A tyrosine on a helix of alpha-ribazole phosphatase, from an unclassified member of Candidatus Omnitrophota, marks the site where a 93-residue minibinder is modelled to sit. Every structure and binding outcome here comes from computation, not experiment.

Target: MQPYTRNGIGFFLFKMKQLVLIRHAETDYNLKAKYCGFSNPPLNSKGILQAKKLKSKLIRFNLKVDRVYSSDLKRALETAEIIFPNKHLELNSDFREMNFGIFEGLNYQEIMQKYPQIYIRWIDEPLNTTLPKGEGLMDLFRRVKRGLSKIFTQDKAETVAIVTHAGPIRIILCEILNYKLEHFWKIKQDISALNIINYPKNLAPVIVKVNDTFHLMLKDI

Starting binder: MPKFNTPAQKRLLAILGAMIDAVPGMGGVEATEEEAQIMARYMIQALRENPSPEGIEAQKAKYRRIIRRVLDLSEEEIDEAVEVLVAEAKEDQ

Structure prediction before any mutation:
Amino acid sequence: MQPYTRNGIGFFLFKMKQLVLIRHAETDYNLKAKYCGFSNPPLNSKGILQAKKLKSKLIRFNLKVDRVYSSDLKRALETAEIIFPNKHLELNSDFREMNFGIFEGLNYQEIMQKYPQIYIRWIDEPLNTTLPKGEGLMDLFRRVKRGLSKIFTQDKAETVAIVTHAGPIRIILCEILNYKLEHFWKIKQDISALNIINYPKNLAPVIVKVNDTFHLMLKDI
Amino acid sequence: MPKFNTPAQKRLLAILGAMIDAVPGMGGVEATEEEAQIMARYMIQALRENPSPEGIEAQKAKYRRIIRRVLDLSEEEIDEAVEVLVAEAKEDQ
Repeated sequence: MQPYTRNGIGFFLFKMKQLVLIRHAETDYNLKAKYCGFSNPPLNSKGILQAKKLKSKLIRFNLKVDRVYSSDLKRALETAEIIFPNKHLELNSDFREMNFGIFEGLNYQEIMQKYPQIYIRWIDEPLNTTLPKGEGLMDLFRRVKRGLSKIFTQDKAETVAIVTHAGPIRIILCEILNYKLEHFWKIKQDISALNIINYPKNLAPVIVKVNDTFHLMLKDI
Repeated sequence: MPKFNTPAQKRLLAILGAMIDAVPGMGGVEATEEEAQIMARYMIQALRENPSPEGIEAQKAKYRRIIRRVLDLSEEEIDEAVEVLVAEAKEDQ
């Protein structure tokens, strides 16, 4: 059903001027190169420092955020709490990382020892493969698109941050730029990466930053 | 067991390592040469198990599709990588 209430009086003209996308900081799963989707490890001590460095970068750039959304997984929530300590966090499970099912907690070598055919099928046919006990790429796409669409259609904030994971950021960038989902894996997103998209009035969105980790090279203050 | 010492073989391993890193974008740790060799050996073995001309072409098409989806490479780079896998599959063990 189409929401007819958006019939051209400007409800399709969202108020957002700037979208900030942040990948969570380091956990021990990242350090050990383990697949981590719905698994819920906290930030490690290095991750806490990375989040503090990103906070300092946002302050240095005088980046003012009106609304903060976060994945409800601990690593994203803790990252958001460090960066935005005086903001109410809107938790949304639509922004969780993909559920990797039987791959959760395994590194690449363990996956290839135990499930090589499943891994190869997944990378060969990602749109048509659901990982056992987990999700498929289309499941991730549908829920992230739902979460993003609600923000664009229902939130009146002008500058919005979403603290989330690599998978959701890749999808959001594909959606914003009208790229096909096949480009999903080509978009690199490192730990604590910062992405900034501007929405000039009545113009196509402008990518200001993508996968920016320069704050990790700065001395902590 | 293949050694992967030529420039073309090294290029293949770099491509496979980049694929491992991109999928699913776990971040933080680059794939080792050993990890890339695990994928290469699996792909080589699948070619050996499908030795008919039709089987080889089906596996080559599959590998081109995978690489093309994950990485932004020229068709020449993709073809070189796939031909290294085919050449390795033809070597006596």

That tyrosine is target Tyr108, surrounded by binder Ile20, Glu35, Ile38 and Met39. The binder's first helix also sets Val23 against target Trp122, Ile123 and Trp185, while its third brings Lys62, Arg65 and Arg69 to target Asp124. Each variant mutates the incumbent, the best binder so far, and is compared with it.

Do glutamine in place of Ala22 and Lys62, and lysine in place of Glu35 and Arg69, leave affinity intact?

Result: No, predicted affinity drops sharply. Binder Arg69 hydrogen-bonds to the backbone of target Ile123 and Asp124 and lies against Pro126 and Trp185; of these links, lysine keeps only the Asp124 bond. Binder position 22 also loses its backbone bond to target Arg170. Either loss may contribute.

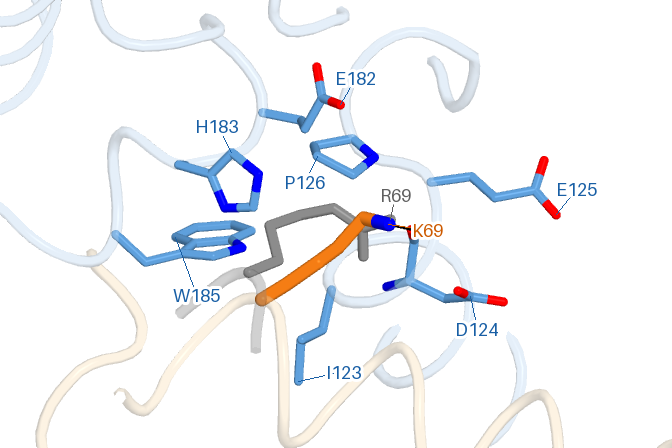
Lysine (orange) in place of Arg69 (gray), with target residues including Ile123, Asp124 and Trp185 in blue. In every panel, a dashed line is a polar contact in that particular model; the text counts only contacts that most of the models share.

Are arginine in place of Ile20, isoleucine in place of Met26, leucine in place of Glu35 and threonine in place of Ile66 likely to strengthen binding?

Result: No, they are predicted to weaken it greatly. No reliable bound arrangement emerges. Binder Ile20 and Ile66 normally meet target Tyr108 and Ile123, respectively, and polar replacements may suit those surfaces poorly.

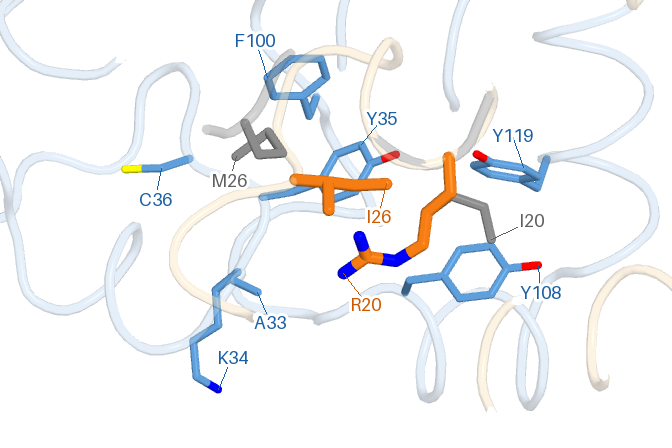
Isoleucine in place of Met26 and arginine in place of Ile20, overlaid on the incumbent's pose near target Tyr35 and Tyr108.

Are valine in place of Ile20, phenylalanine in place of Glu35, glutamine in place of Arg69 and isoleucine in place of Val70 likely to make the binder stickier?

Result: No, it is predicted to be far less sticky. Binder Gln69 keeps arginine's hydrogen bonds but leaves target Pro126 and Trp185, suggesting that arginine's reach matters. Most other contacts survive, so they hardly explain so large a fall.

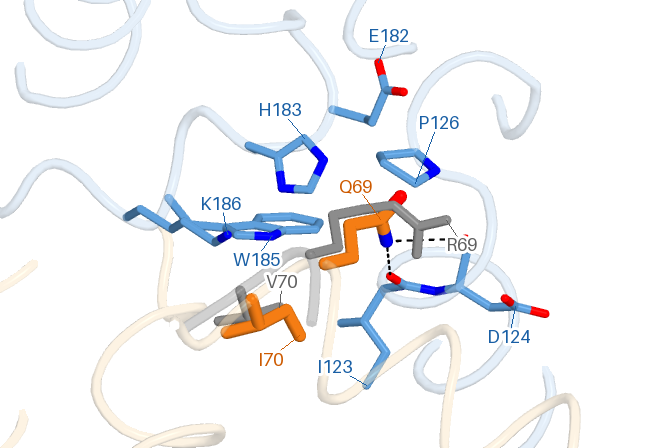
Glutamine in place of Arg69 and isoleucine in place of Val70, near target Ile123, Asp124 and Trp185.

Does affinity survive methionine in place of Pro24, tyrosine in place of Met26 and Ile38, and asparagine in place of Lys62?

Result: No, computed affinity falls steeply. Binder position 24 trades target Phe100 and Trp122 for Asn107, Tyr108 and Tyr119. Binder Tyr38 loses target Tyr108 and Gln109, perhaps because its ring fits poorly, and the shorter Asn62 no longer reaches target Asp124.

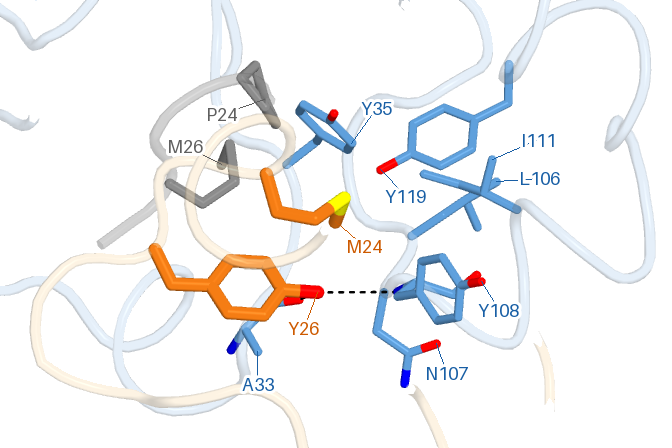
Tyrosine in place of Met26 and methionine in place of Pro24, near target Ala33, Tyr35 and Tyr108.

Is valine in place of Ile66 likely to strengthen binding?

Result: No, it is predicted to weaken it. This third-helix position still touches target Ile123 and Asp124, but with one carbon fewer it may fit less snugly. Nearby, binder Lys62 loses its contact with target Asp124.

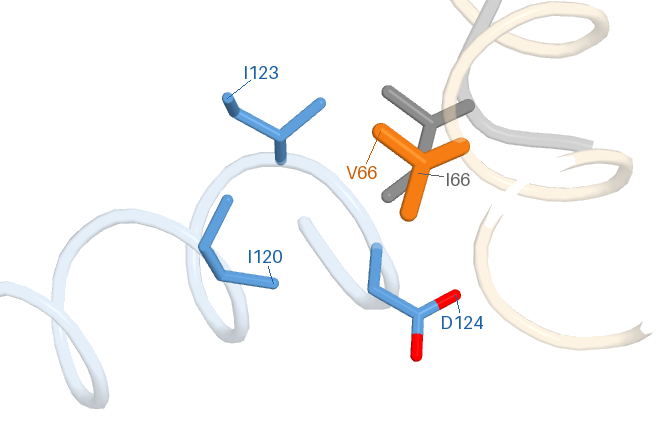
Valine in place of Ile66, beside target Ile120, Ile123 and Asp124.

Are aspartate in place of Pro24, arginine in place of Ile38, glutamate in place of Lys62 and methionine in place of Arg69 likely to make the binder stickier?

Result: No, it is expected to be much less sticky. Its placement is uncertain, leaving only the old contacts as a guide. Binder Glu62 could repel target Asp124, while positions 24 and 38 bring charges to largely nonpolar patches.

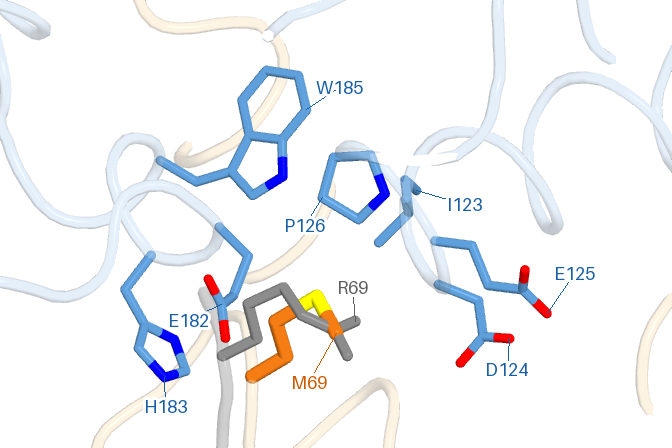
Methionine in place of Arg69, with target Asp124, Pro126 and Trp185.

Do leucine in place of Ala22, valine in place of Ile66, isoleucine in place of Val70 and asparagine in place of Asp72 leave affinity intact?

Result: No, modelled affinity drops. All four positions keep their partners, and binder Leu22 adds target Lys188, so the contacts offer little explanation. Val66, already unfavorable alone, may be part of the cause.

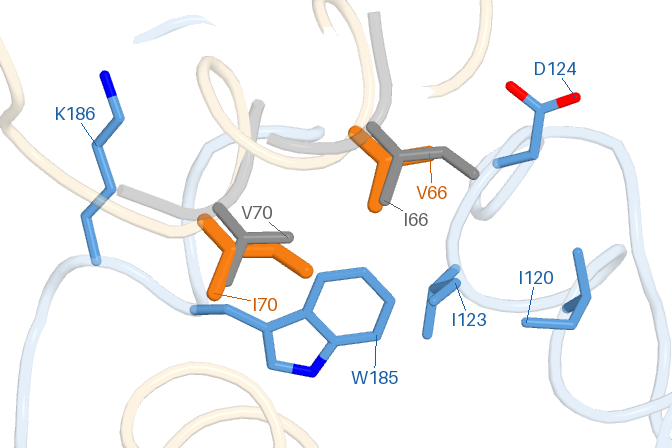
Valine in place of Ile66 and isoleucine in place of Val70, near target Ile123 and Trp185.

Are leucine in place of Ile20 and Ile38, alanine in place of Gly25 and histidine in place of Arg68 likely to strengthen binding?

Result: No, predicted binding is much weaker. Both leucines still meet target Tyr108, binder His68 keeps the backbone bond to target Lys186, and binder Ala25 gains target Tyr35. These contacts do not account for the decline; losing glycine's flexibility in the loop is one possibility.

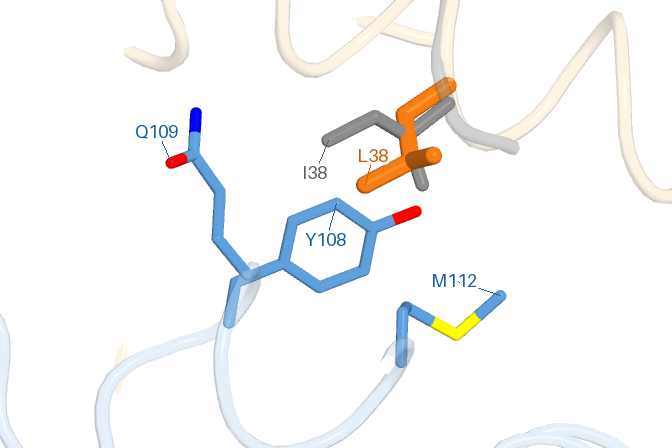
Leucine in place of Ile38, beside target Tyr108, Gln109 and Met112.

Is glutamate in place of Leu71 likely to make the binder stickier?

Result: No, it is predicted to be less sticky. This loop position gains a salt bridge to target Lys186, but binder Arg68 loses its backbone bond to that lysine and binder Val70 leaves target Trp185. The charge pair apparently does not repay the disturbance.

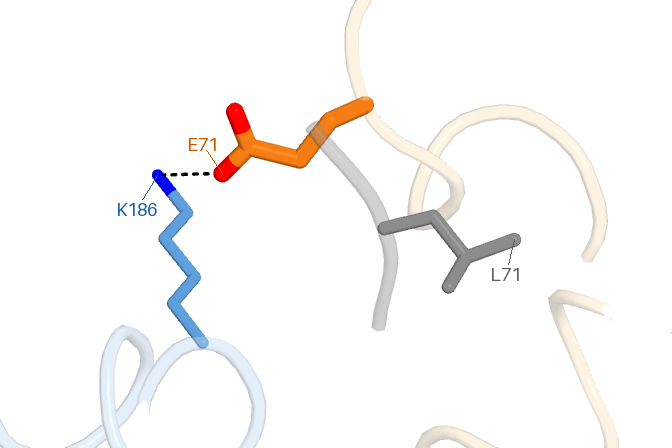
Glutamate in place of Leu71, beside target Lys186.

Does affinity survive tyrosine in place of Met19, tryptophan in place of Ala22, glutamate in place of Ile38 and aspartate in place of Arg65?

Result: No, predicted affinity plunges. The complex cannot be modelled with confidence. Binder Asp65 plausibly turns a salt bridge with target Asp124 into repulsion, and the large rings may crowd the first helix against the target.

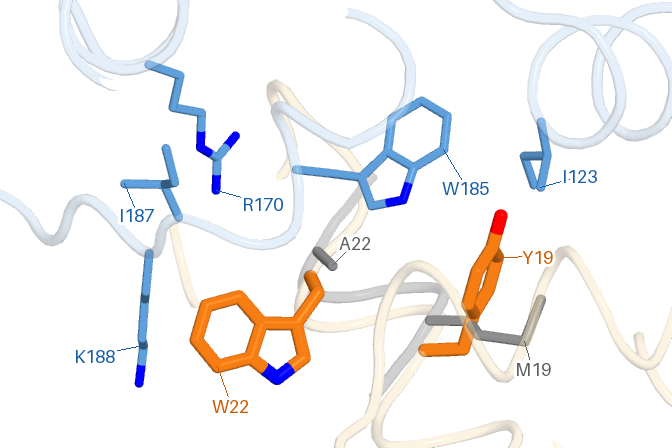
Tryptophan in place of Ala22 and tyrosine in place of Met19, with target Ile123, Arg170 and Trp185.

Is glutamine in place of Met26 likely to strengthen binding?

Result: No, the prediction is about neutral, and the incumbent stays. This loop residue's backbone bond moves from target Arg23 to Asn30, and it keeps target Tyr35 while adding Cys36 and Phe100. The position seems to tolerate a polar side chain of similar size.

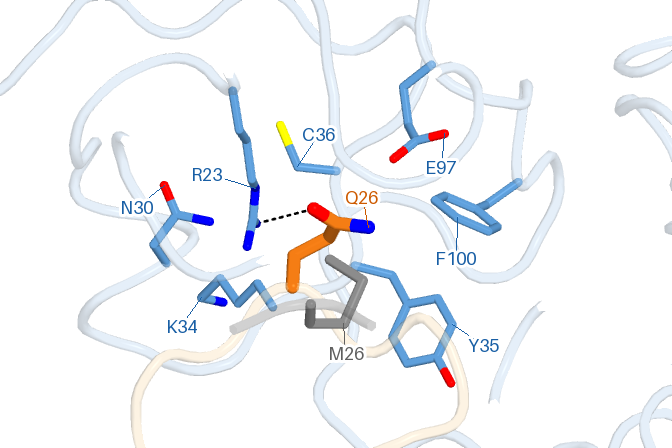
Glutamine in place of Met26, near target Arg23, Asn30 and Tyr35.

Is arginine in place of Pro24 likely to make the binder stickier?

Result: Yes, it is predicted to be stickier, and this variant becomes the incumbent. At the end of the first helix, arginine keeps target Tyr35 but gives up Phe100 and Trp122. The contacts do not explain the gain; removing proline's rigid ring may let the backbone settle better.

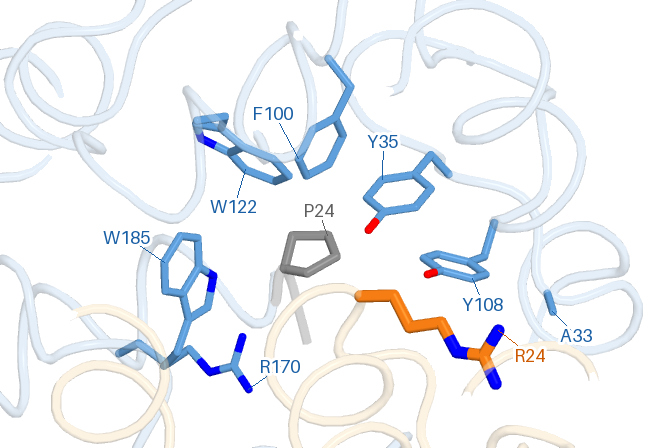
Arginine in place of Pro24, near target Tyr35, Phe100 and Trp122.

Do alanine in place of Arg24, phenylalanine in place of Met26, aspartate in place of Tyr42 and methionine in place of Arg68 leave affinity intact?

Result: No, computed affinity drops heavily. On the second helix, binder Tyr42 covers target Met112, Pro116 and Ile120, whereas aspartate reaches only Met112. A small charged group probably suits this nonpolar patch badly, though removing binder Arg24 may also cost something.

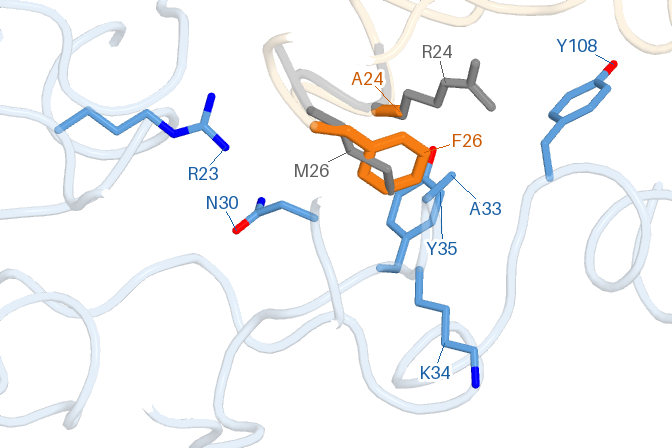
Phenylalanine in place of Met26 and alanine in place of Arg24, near target Ala33, Lys34 and Tyr35.

Are valine in place of Met19 and Ile66, glycine in place of Met26 and leucine in place of Met43 likely to strengthen binding?

Result: Yes, predicted binding improves, and all four join Arg24 in the incumbent. Binder Leu43 makes a new nonpolar contact with target Ile120, and binder Glu35 and Met39 gain backbone hydrogen bonds to target Tyr108. Binder Gly26 gives up packing against target Ala33, Lys34 and Tyr35. No single mutation can take the credit, and Val66, unfavorable alone earlier, may simply be carried along.

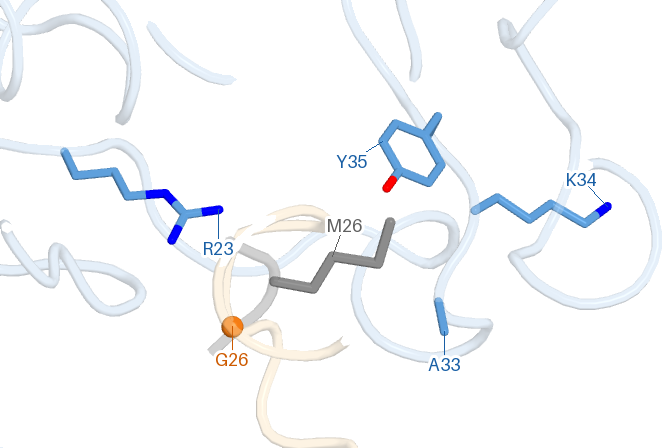
Glycine in place of Met26, near target Arg23, Ala33, Lys34 and Tyr35.

Is phenylalanine in place of Tyr42 likely to make the binder stickier?

Result: No, predicted stickiness is about unchanged, so tyrosine stays. Either ring rests on target Met112, Pro116, Gln117 and Ile120, which suggests that the hydroxyl adds little.

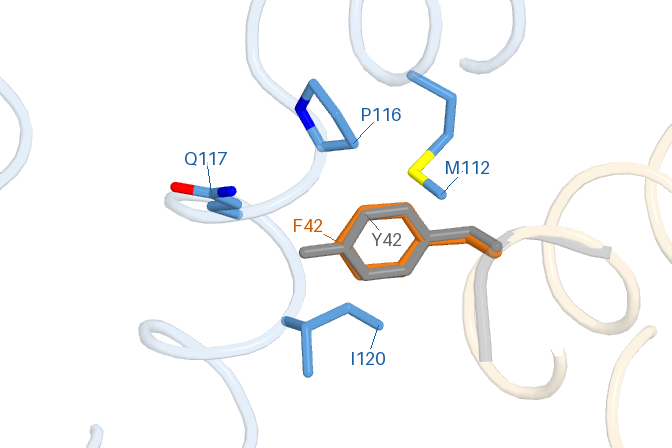
Phenylalanine in place of Tyr42, beside target Met112, Pro116, Gln117 and Ile120.

Do glutamine in place of Val29, leucine in place of Glu35, phenylalanine in place of Met39 and tyrosine in place of Arg69 leave affinity intact?

Result: No, modelled affinity is far lower. Binder positions 35 and 39 lose their backbone bonds to target Tyr108, position 69 loses its bond to target Asp124, and position 29 leaves target Ala33. The damage is probably spread across the interface.

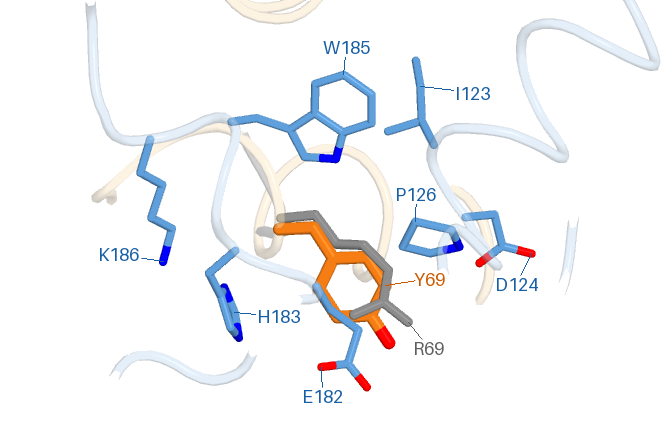
Tyrosine in place of Arg69, near target Asp124, Pro126, Glu182 and His183.

Are isoleucine in place of Val23, Gly27 and Glu35, and tyrosine in place of Ile38, likely to strengthen binding?

Result: No, they are expected to weaken it severely. Binder Ile23 keeps valine's partners and Ile27 gains packing, but Tyr38 loses target Tyr108 and Met112. The backbone bonds from binder positions 35 and 39 to target Tyr108 also vanish, suggesting a poorly seated second helix.

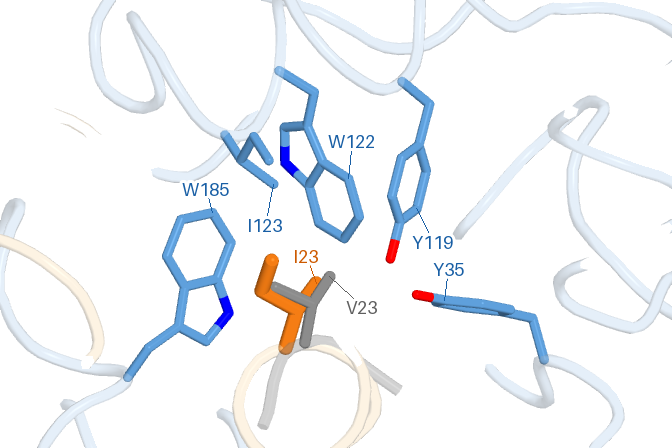
Isoleucine in place of Val23, near target Tyr119, Trp122, Ile123 and Trp185.

The best design overall carries Val19, Arg24, Gly26, Leu43 and Val66. It is predicted to bind better than the start, with a confidently modelled interface.

Final binder: MPKFNTPAQKRLLAILGAVIDAVRGGGGVEATEEEAQIMARYLIQALRENPSPEGIEAQKAKYRRVIRRVLDLSEEEIDEAVEVLVAEAKEDQ

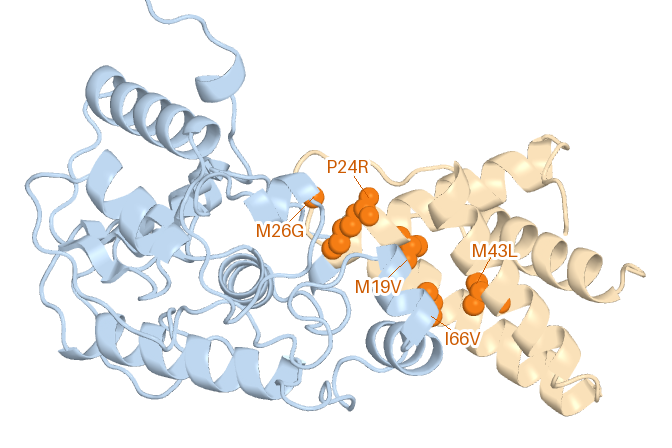
The final complex, with the target pale blue, the binder pale orange and the side chains that differ from the start as orange spheres.

The predictions favor nonpolar cover for the target's helical surface: binder Ile20, Ile38 and Met39 around target Tyr108, binder Val23 against target Trp122 and Trp185, and an aromatic ring at binder position 42 beside Leu43, both on target Ile120. They also favor keeping binder Glu35 by target Tyr108, and long, positive side chains at binder positions 62, 65 and 69 around target Asp124. Most of these preferences are inferred from grouped mutations. Single mutations show that arginine is preferred to proline at binder position 24, that position 26 accepts glutamine, and that position 42 can do without its hydroxyl.

The predictions disfavor variants with acids facing target Asp124, tyrosine or a charge at binder position 38, aspartate at 42, or glutamate at 71. An added contact, even a salt bridge, is no assurance of better predicted binding if its neighbors lose their hold.